Scientist: The target is (R)-specific enoyl-CoA hydratase: MPSGRYFEDFETSATLRHWPGKTVTEYDHHLFCLLTMHCHPLHLDHHYAQSATRWQRPLVTSAYVFSLLCGLSARDITGQAITHLSFGSFCHPAPVFHGDTLYAQTRVLTMRDPSPSKRGGEVHAETSGHKQDGTLVYSFTRRLIVNKRCPARPATEPRAAAEPDR

The starting minibinder is: GPLTPYEQLEQAIRDLIEQFAPQLTPEDQEEARRIAEQILAKAAKVDKSPIVKFNFDFELSSDGSPSGKALQELGLQMVGAAADYANQD

Structure prediction before any mutation:
């Protein structure tokens, strides 16, 4: 039962291939759209999408794809994350449709330790999503602050209160 | 008459800003409008024939305040709306 990857567990230039993937179902996508008020007929109205796209079927919203990649990567990337400082470099080069299976991977670009006494370090990474056939559908970068396993404690001894839930 | 796809994007972005506005400081509301202008300018130039041309290379940061986190989420949703517009055709 790992508690997630600490700052020291990341390696620059490493690629983490997240498993398992997720098949995008119409039910999941429609629920997401309704819950988040993504009500454009491009996503929800098959009849509208038939003439509005060259694909002749509803397009899975990029918001769902982005959110799914965050979820697929969470076990490997964000278990010890304190916060996301930023997101950027968004690219959505191919559409996603109901029935597609998406896999995520994350490439560590750089790492920065702001100081020995800070409880977290900064990880800059690119997360991307591919269909089963390898087609890239989405990518973005993010900067995370991730807990260190052993931060320096120059002023006081570590407290027993850091004791985990029993 | 019906709105063009680009006009629909403009309306969606305007609606998103109005939806988030109660969660934003006045300064962050102005930043949201600035981000929206950048997104719309990029979307106006998208080559729709191949959808692989959609790309935004700016960064959406948060200062950790409730308003700053709401602004980051709004920015992500506006990017998403523009990406959907770009991939529509």
């Amino acid at each position: 039962m790992p508690s997630g990857r600490y700052f020291e567990d990341f390696e620059t230039s490493a690629t983490l291939r997240h498993w398992p993937g997720k098949t995008v179902t119409e039910y999941d996508h429609h629920l997401f759209c309704l819950l988040t008020m993504h009500c454009h007929p491009l996503h929800l109205d098959h009849h509208y999408a038939q003439s509005a796209t060259r694909w002749q079927r509803p397009l899975v919203t990029s918001a769902y794809v982005f959110s799914l990649l965050c979820g697929l990567s969470a076990r490997d990337i964000t278990g010890q994350a304190i916060t996301h400082l930023s997101f950027g470099s968004f690219c959505h080069p191919a559409p996603v449709f109901h029935g597609d299976t998406l896999y995520a991977q994350t490439r560590v670009l750089t790492m920065r330790d702001p100081s020995p006494s800070k409880r977290g370090g900064e990880v800059h990474a690119e997360t991307s999503g591919h269909k089963q056939d390898g087609t890239l559908v989405y990518s973005f970068t993010r900067r995370l602050i991730v807990n260190k396993r052993c931060p320096a404690r120059p002023a006081t001894e570590p407290r027993a209160a850091a004791e985990p839930d029993r | 008459g019906p709105l063009t796809p680009y006009e629909q994007l403009e309306q969606a972005i305007r609606d998103l800003i109005e939806q988030f506005a109660p969660q934003l400081t006045p300064e962050d509301q102005e930043e949201a409008r600035r981000i929206a202008e950048q997104i719309l300018a990029k979307a106006a130039k998208v080559d729709k024939s191949p959808i692989v041309k959609f790309n935004f290379d700016f960064e959406l940061s948060s200062d950790g305040s409730p308003s700053g986190k709401a602004l980051q989420e709004l920015g992500l949703q506006m990017v998403g709306a523009a990406a959907d517009y770009a991939n529509q055709d």

Colleague: All structures and changes in binding here are predictions, not measurements.

Scientist: The binder's loop residue Gln88 rests against target Leu42. Should Q88R be considered a gain-of-binding variant?

Colleague: No, it is predicted to lose binding. No reliable bound arrangement emerges, so contacts cannot explain why.

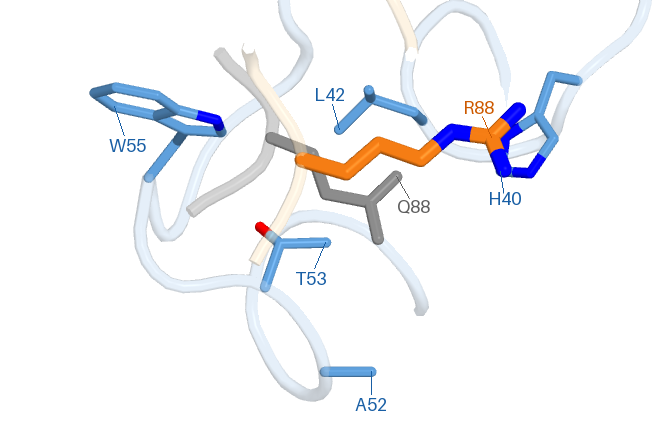
Q88R near target His40, Leu42 and Trp55, with the old side chain gray, the new one orange and target residues blue. Here and below, any dashes link polar atoms that lie close in one sampled model; some don't hold up in repeat predictions, and the text doesn't count them.

Scientist: Binder Phe58, in a loop, grazes target residues Phe87 through Phe90. Would you estimate that F58Y strengthens, weakens or preserves binding?

Colleague: Preserves it, by this estimate. Tyrosine also only skims that strand, so its hydroxyl probably adds little. The starting design stays.

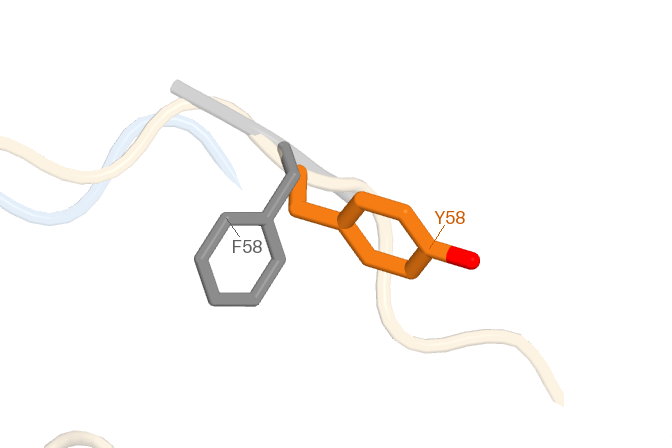
F58Y, with no target residue close enough to draw.

Scientist: In the binder's third helix, Gln72 meets target Phe87, and the Gly80 backbone hydrogen-bonds to target Ser62. With Q72Y and G80Y, does the binder become less sticky?

Colleague: Yes, less sticky in the prediction, with no dependable placement on the target. The added bulk may not fit, but this pair cannot show which substitution matters.

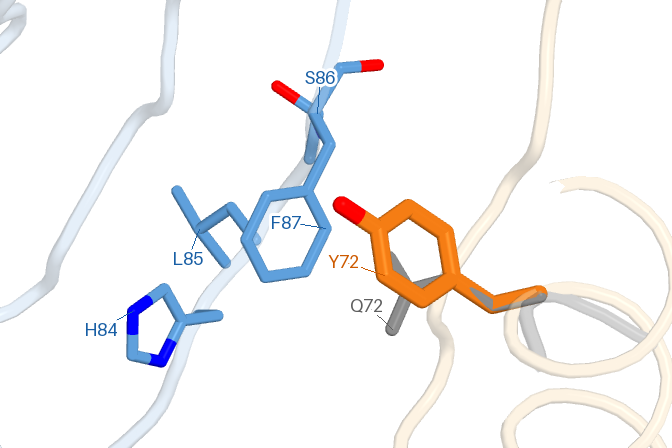
Q72Y laid onto the earlier design's pose, beside target His84 through Phe87.

Scientist: Binder Ile51 sits in a loop without lasting target contact. Is I51P worse at binding than the best design so far?

Colleague: No, it is predicted to be far better, and it carries forward. Pro51 only brushes target Pro93, but binder Pro50 now meets target Arg54, and binder Val52 and Phe56 gain backbone hydrogen bonds with target Pro93 and Ser89, respectively. Proline restricts the backbone, probably holding the loop in a shape suited to pairing.

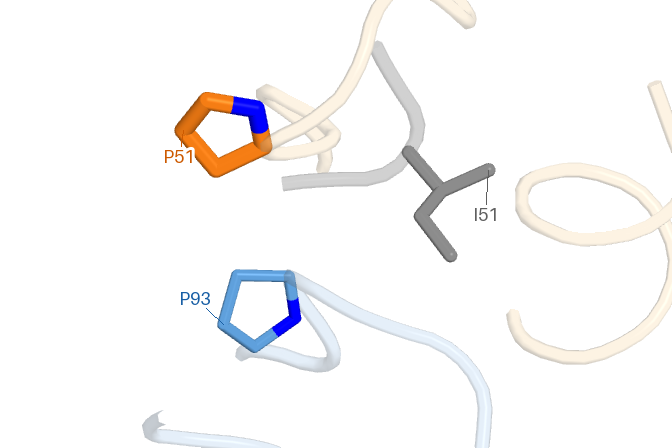
I51P near target Pro93, with the old binder laid onto the new pose.

Scientist: Binder Asn87, in the third helix, hydrogen-bonds with target Trp55 and His92 and touches Pro95. Would you label N87Y as gain, loss or neutral?

Colleague: A large predicted gain, so it joins I51P. Tyr87 nestles among target Trp55, Leu59, His92, Ala94 and Pro95 and hydrogen-bonds to the backbone of His92, Pro93 and Ala94. A ring with a polar tip seems to suit this pocket of nonpolar surfaces and exposed backbone, outweighing the loss of binder Val52's contacts.

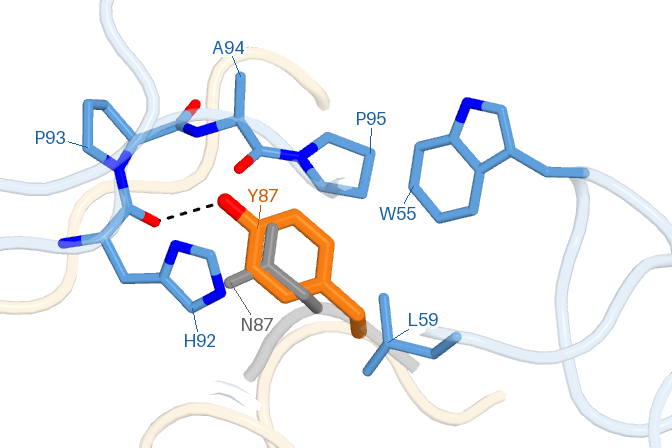
N87Y among target Trp55, Leu59 and His92 through Pro95.

Scientist: On the same helix, binder Asp84 hydrogen-bonds to target His43, Thr61 and Ser62. Does D84Q hurt or help?

Colleague: It hurts predicted binding badly. Gln84 keeps the bond to target His43 and lies against His40 and Leu42, but loses Thr61 and Ser62. The longer, neutral amide probably cannot replace a compact carboxylate accepting bonds from hydroxyls and backbone.

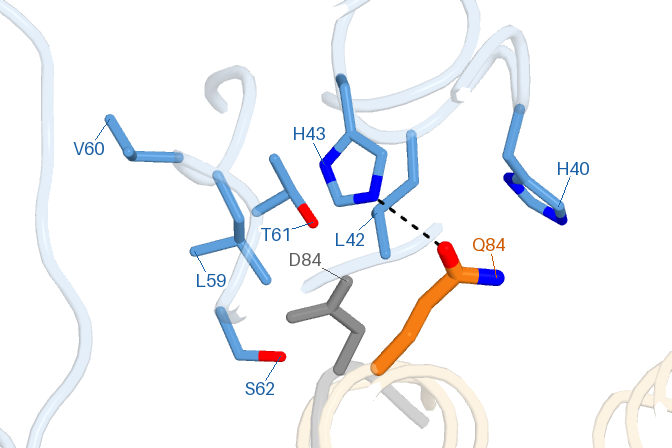
D84Q near target His40, Leu42, His43, Thr61 and Ser62.

Scientist: Leu60, in the binder's strand, pairs its backbone with target Phe87 and leans on Phe90. Should L60H count as a gain?

Colleague: No, it is expected to lose binding. His60 gives up both contacts and merely grazes target Leu85 and Ser86. Polar histidine likely suits this aromatic patch less than leucine does.

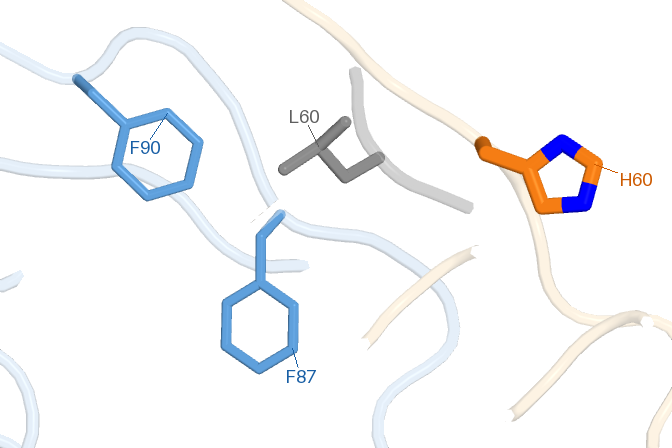
L60H beside target Phe87 and Phe90.

Scientist: Binder loop residue Phe54 skims target Phe90 through His92, while binder Tyr87 fills its pocket. What is your estimate for F54N with Y87T?

Colleague: Binding weakens greatly, by this estimate. Asn54 gains a hydrogen bond to the target's His92 backbone, but Thr87 reaches only target Trp55 and His92. Emptying the pocket is the likely cause, though neither substitution is isolated.

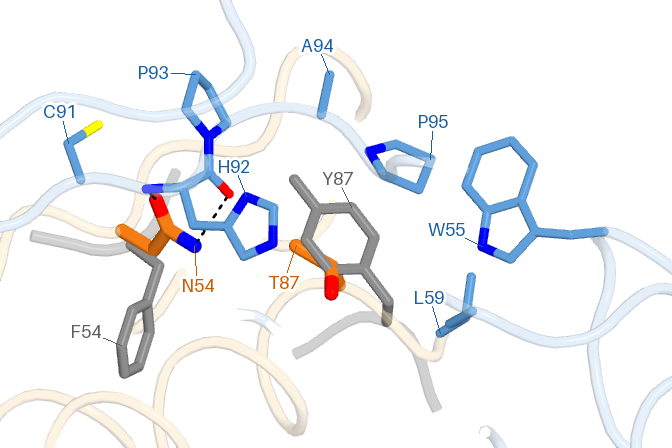
Y87T and F54N near target Trp55, Leu59 and Cys91 through Pro95.

Scientist: The binder's own Ser62, in its strand, pairs with target Leu85, and binder Asp84 holds its polar network. Do S62G and D84P make the binder less sticky?

Colleague: Yes, far less sticky as modelled, and no trustworthy complex appears. Proline removes the carboxylate and may distort the helix, while glycine may loosen the strand. Their effects cannot be separated.

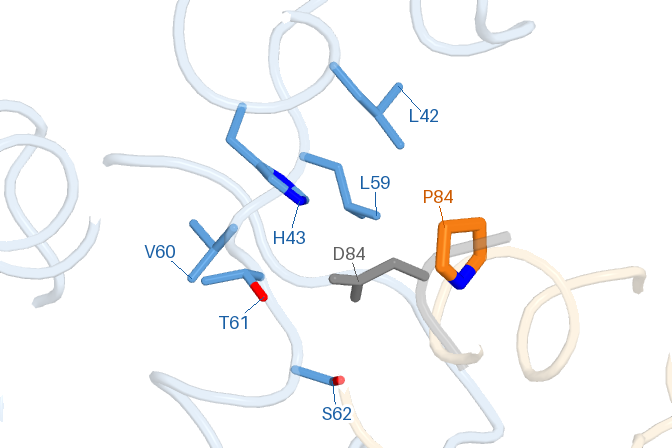
D84P laid onto the earlier design's pose, near target His43, Thr61 and Ser62.

Scientist: Binder Gly80 offers just its backbone bond to target Ser62. Is G80Y alone worse than the best design so far?

Colleague: No, it is computed to be equivalent, and is not kept. Tyr80 retains that bond and reaches target Ala63 and Phe66, while contacts elsewhere come and go. This casts suspicion on Q72Y in the earlier pair, although the surrounding design has changed.

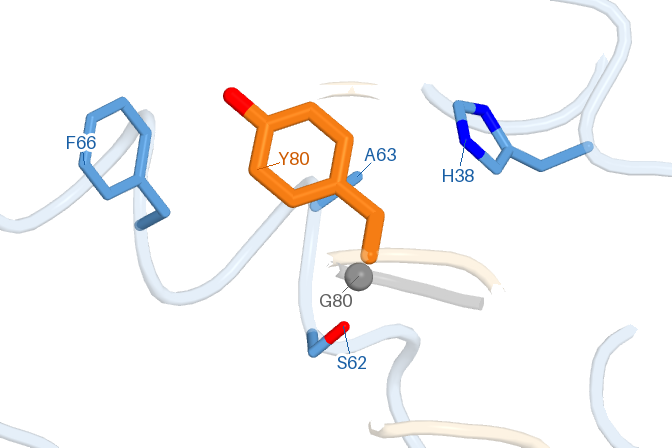
G80Y near target His38, Ser62, Ala63 and Phe66.

Scientist: In the binder's loop, Phe54 lightly touches target Phe90 through His92, and binder Asn55 rests on target Cys91. Is F54L with N55K a gain, a loss or neutral?

Colleague: Neutral, by prediction. Both replacements make the same contacts as before, suggesting that neither position depends on its original side chain.

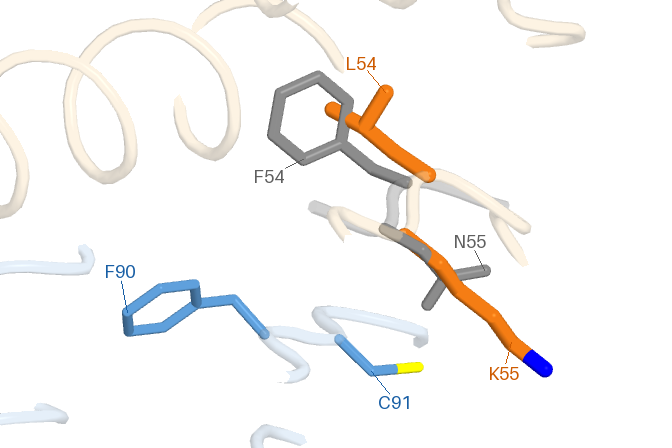
F54L and N55K beside target Phe90 and Cys91.

Scientist: Binder Ala12, in the first helix, has no persistent contact, and Ala83, in the third, touches target His92. Does A12R with A83F hurt or help?

Colleague: It helps predicted binding, and both are kept. Phe83 spreads across target Phe90, Cys91, His92 and Tyr138, whereas Arg12 hardly reaches target His38. Filling that largely aromatic hollow is the plausible explanation, but no variant separates the two.

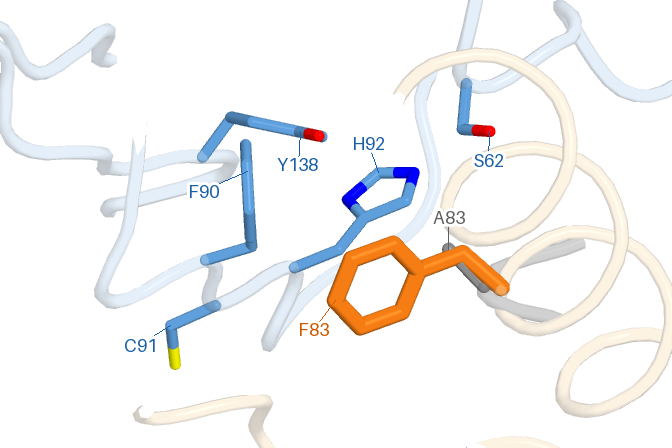
A83F among target Phe90, Cys91, His92 and Tyr138.

Scientist: Binder loop residue Phe56 pairs its backbone with target Ser89 and Phe90, and binder Phe58 skims that strand. Does F56L with F58V strengthen, weaken or preserve binding?

Colleague: Preserves it, by this estimate. Both smaller side chains settle against target Phe90, perhaps offsetting losses that include the backbone bond to Ser89 and a salt bridge from binder Glu59 to target Arg143.

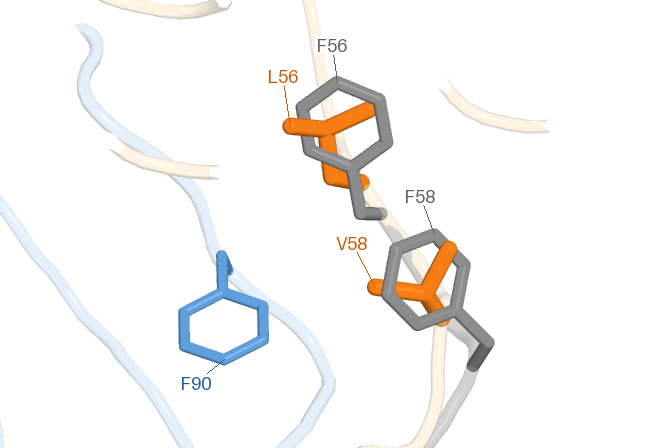
F56L and F58V beside target Phe90.

Scientist: Binder Lys48, in a loop, hydrogen-bonds through its backbone to target Arg54. With K48F, does the binder become less sticky?

Colleague: Yes, it is predicted to be much less sticky. Phe48 only brushes Arg54, which also loses its hydrogen bond to binder Ala86 and its packing with binder Asp89. Since the original bond uses the backbone, the ring may act indirectly, shifting the loop and unsettling the grip on that arginine.

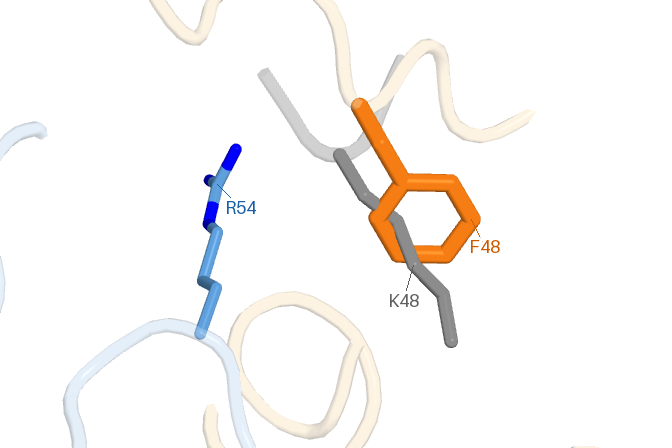
K48F beside target Arg54.

Scientist: Binder Asn55 touches target Cys91, next to binder Phe56's pairing with target Ser89 and Phe90. Is N55K with F56L worse than the best design so far?

Colleague: No, modelled binding is equivalent. Lys55 still meets Cys91, and Leu56 keeps the Phe90 bond while trading the Ser89 bond for packing against Phe90, apparently an even exchange.

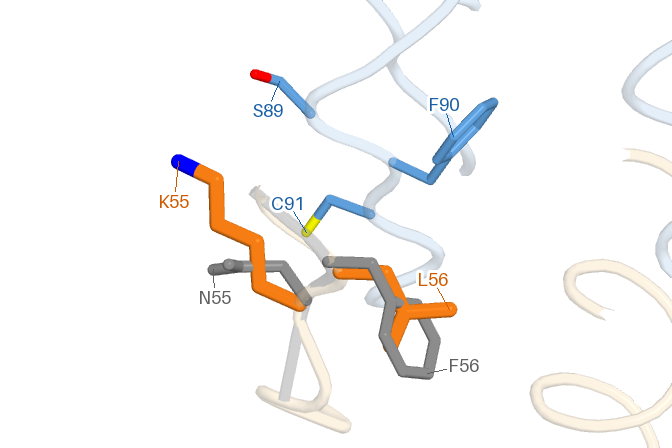
F56L and N55K along target Ser89, Phe90 and Cys91.

Scientist: Ser61, in the binder's strand, makes only glancing contact with target Leu85 and Ser86. How would you label S61K?

Colleague: Neutral for predicted binding, although binder Phe56 loses its bond to target Ser89. Lys61 touches the same residues just as lightly, so its side chain probably points toward solvent.

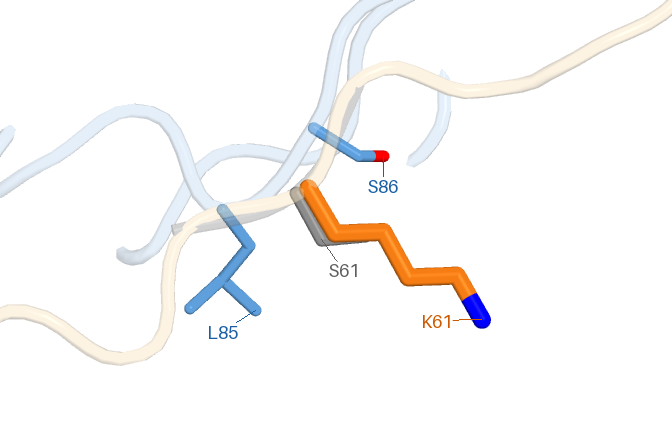
S61K near target Leu85 and Ser86.

Scientist: Which design is best overall?

Colleague: The one carrying A12R, I51P, A83F and N87Y, predicted to bind far better than the start, with a confidently modelled interface: GPLTPYEQLEQRIRDLIEQFAPQLTPEDQEEARRIAEQILAKAAKVDKSPPVKFNFDFELSSDGSPSGKALQELGLQMVGAAFDYAYQD

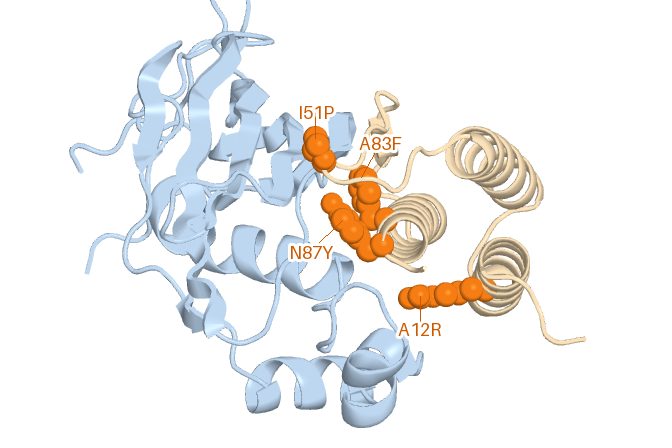
The final complex, with the target pale blue, the binder pale orange and side chains that differ from the start as orange spheres.

Scientist: What does this target want from a binder?

Colleague: The predictions favor a helix presenting tyrosine at binder position 87 to the pocket by target Trp55, aspartate at 84 to target His43, Thr61 and Ser62, and probably phenylalanine at 83. Nonpolar binder residues Leu60, Leu76 and Val79 cover target Phe90. Alongside, they favor backbone pairing with the target strand from Leu85 to Phe90, proline at binder position 51 to shape the loop, and lysine retained at 48 near target Arg54.

Binder positions 54, 55, 56, 58, 61 and 80 tolerate some substitutions without predicted benefit. The predictions argue against glutamine at 84, histidine at 60, phenylalanine at 48 and arginine at 88. Less certainly, because these come from paired substitutions, they also disfavor threonine at 87, proline at 84 and tyrosine at 72.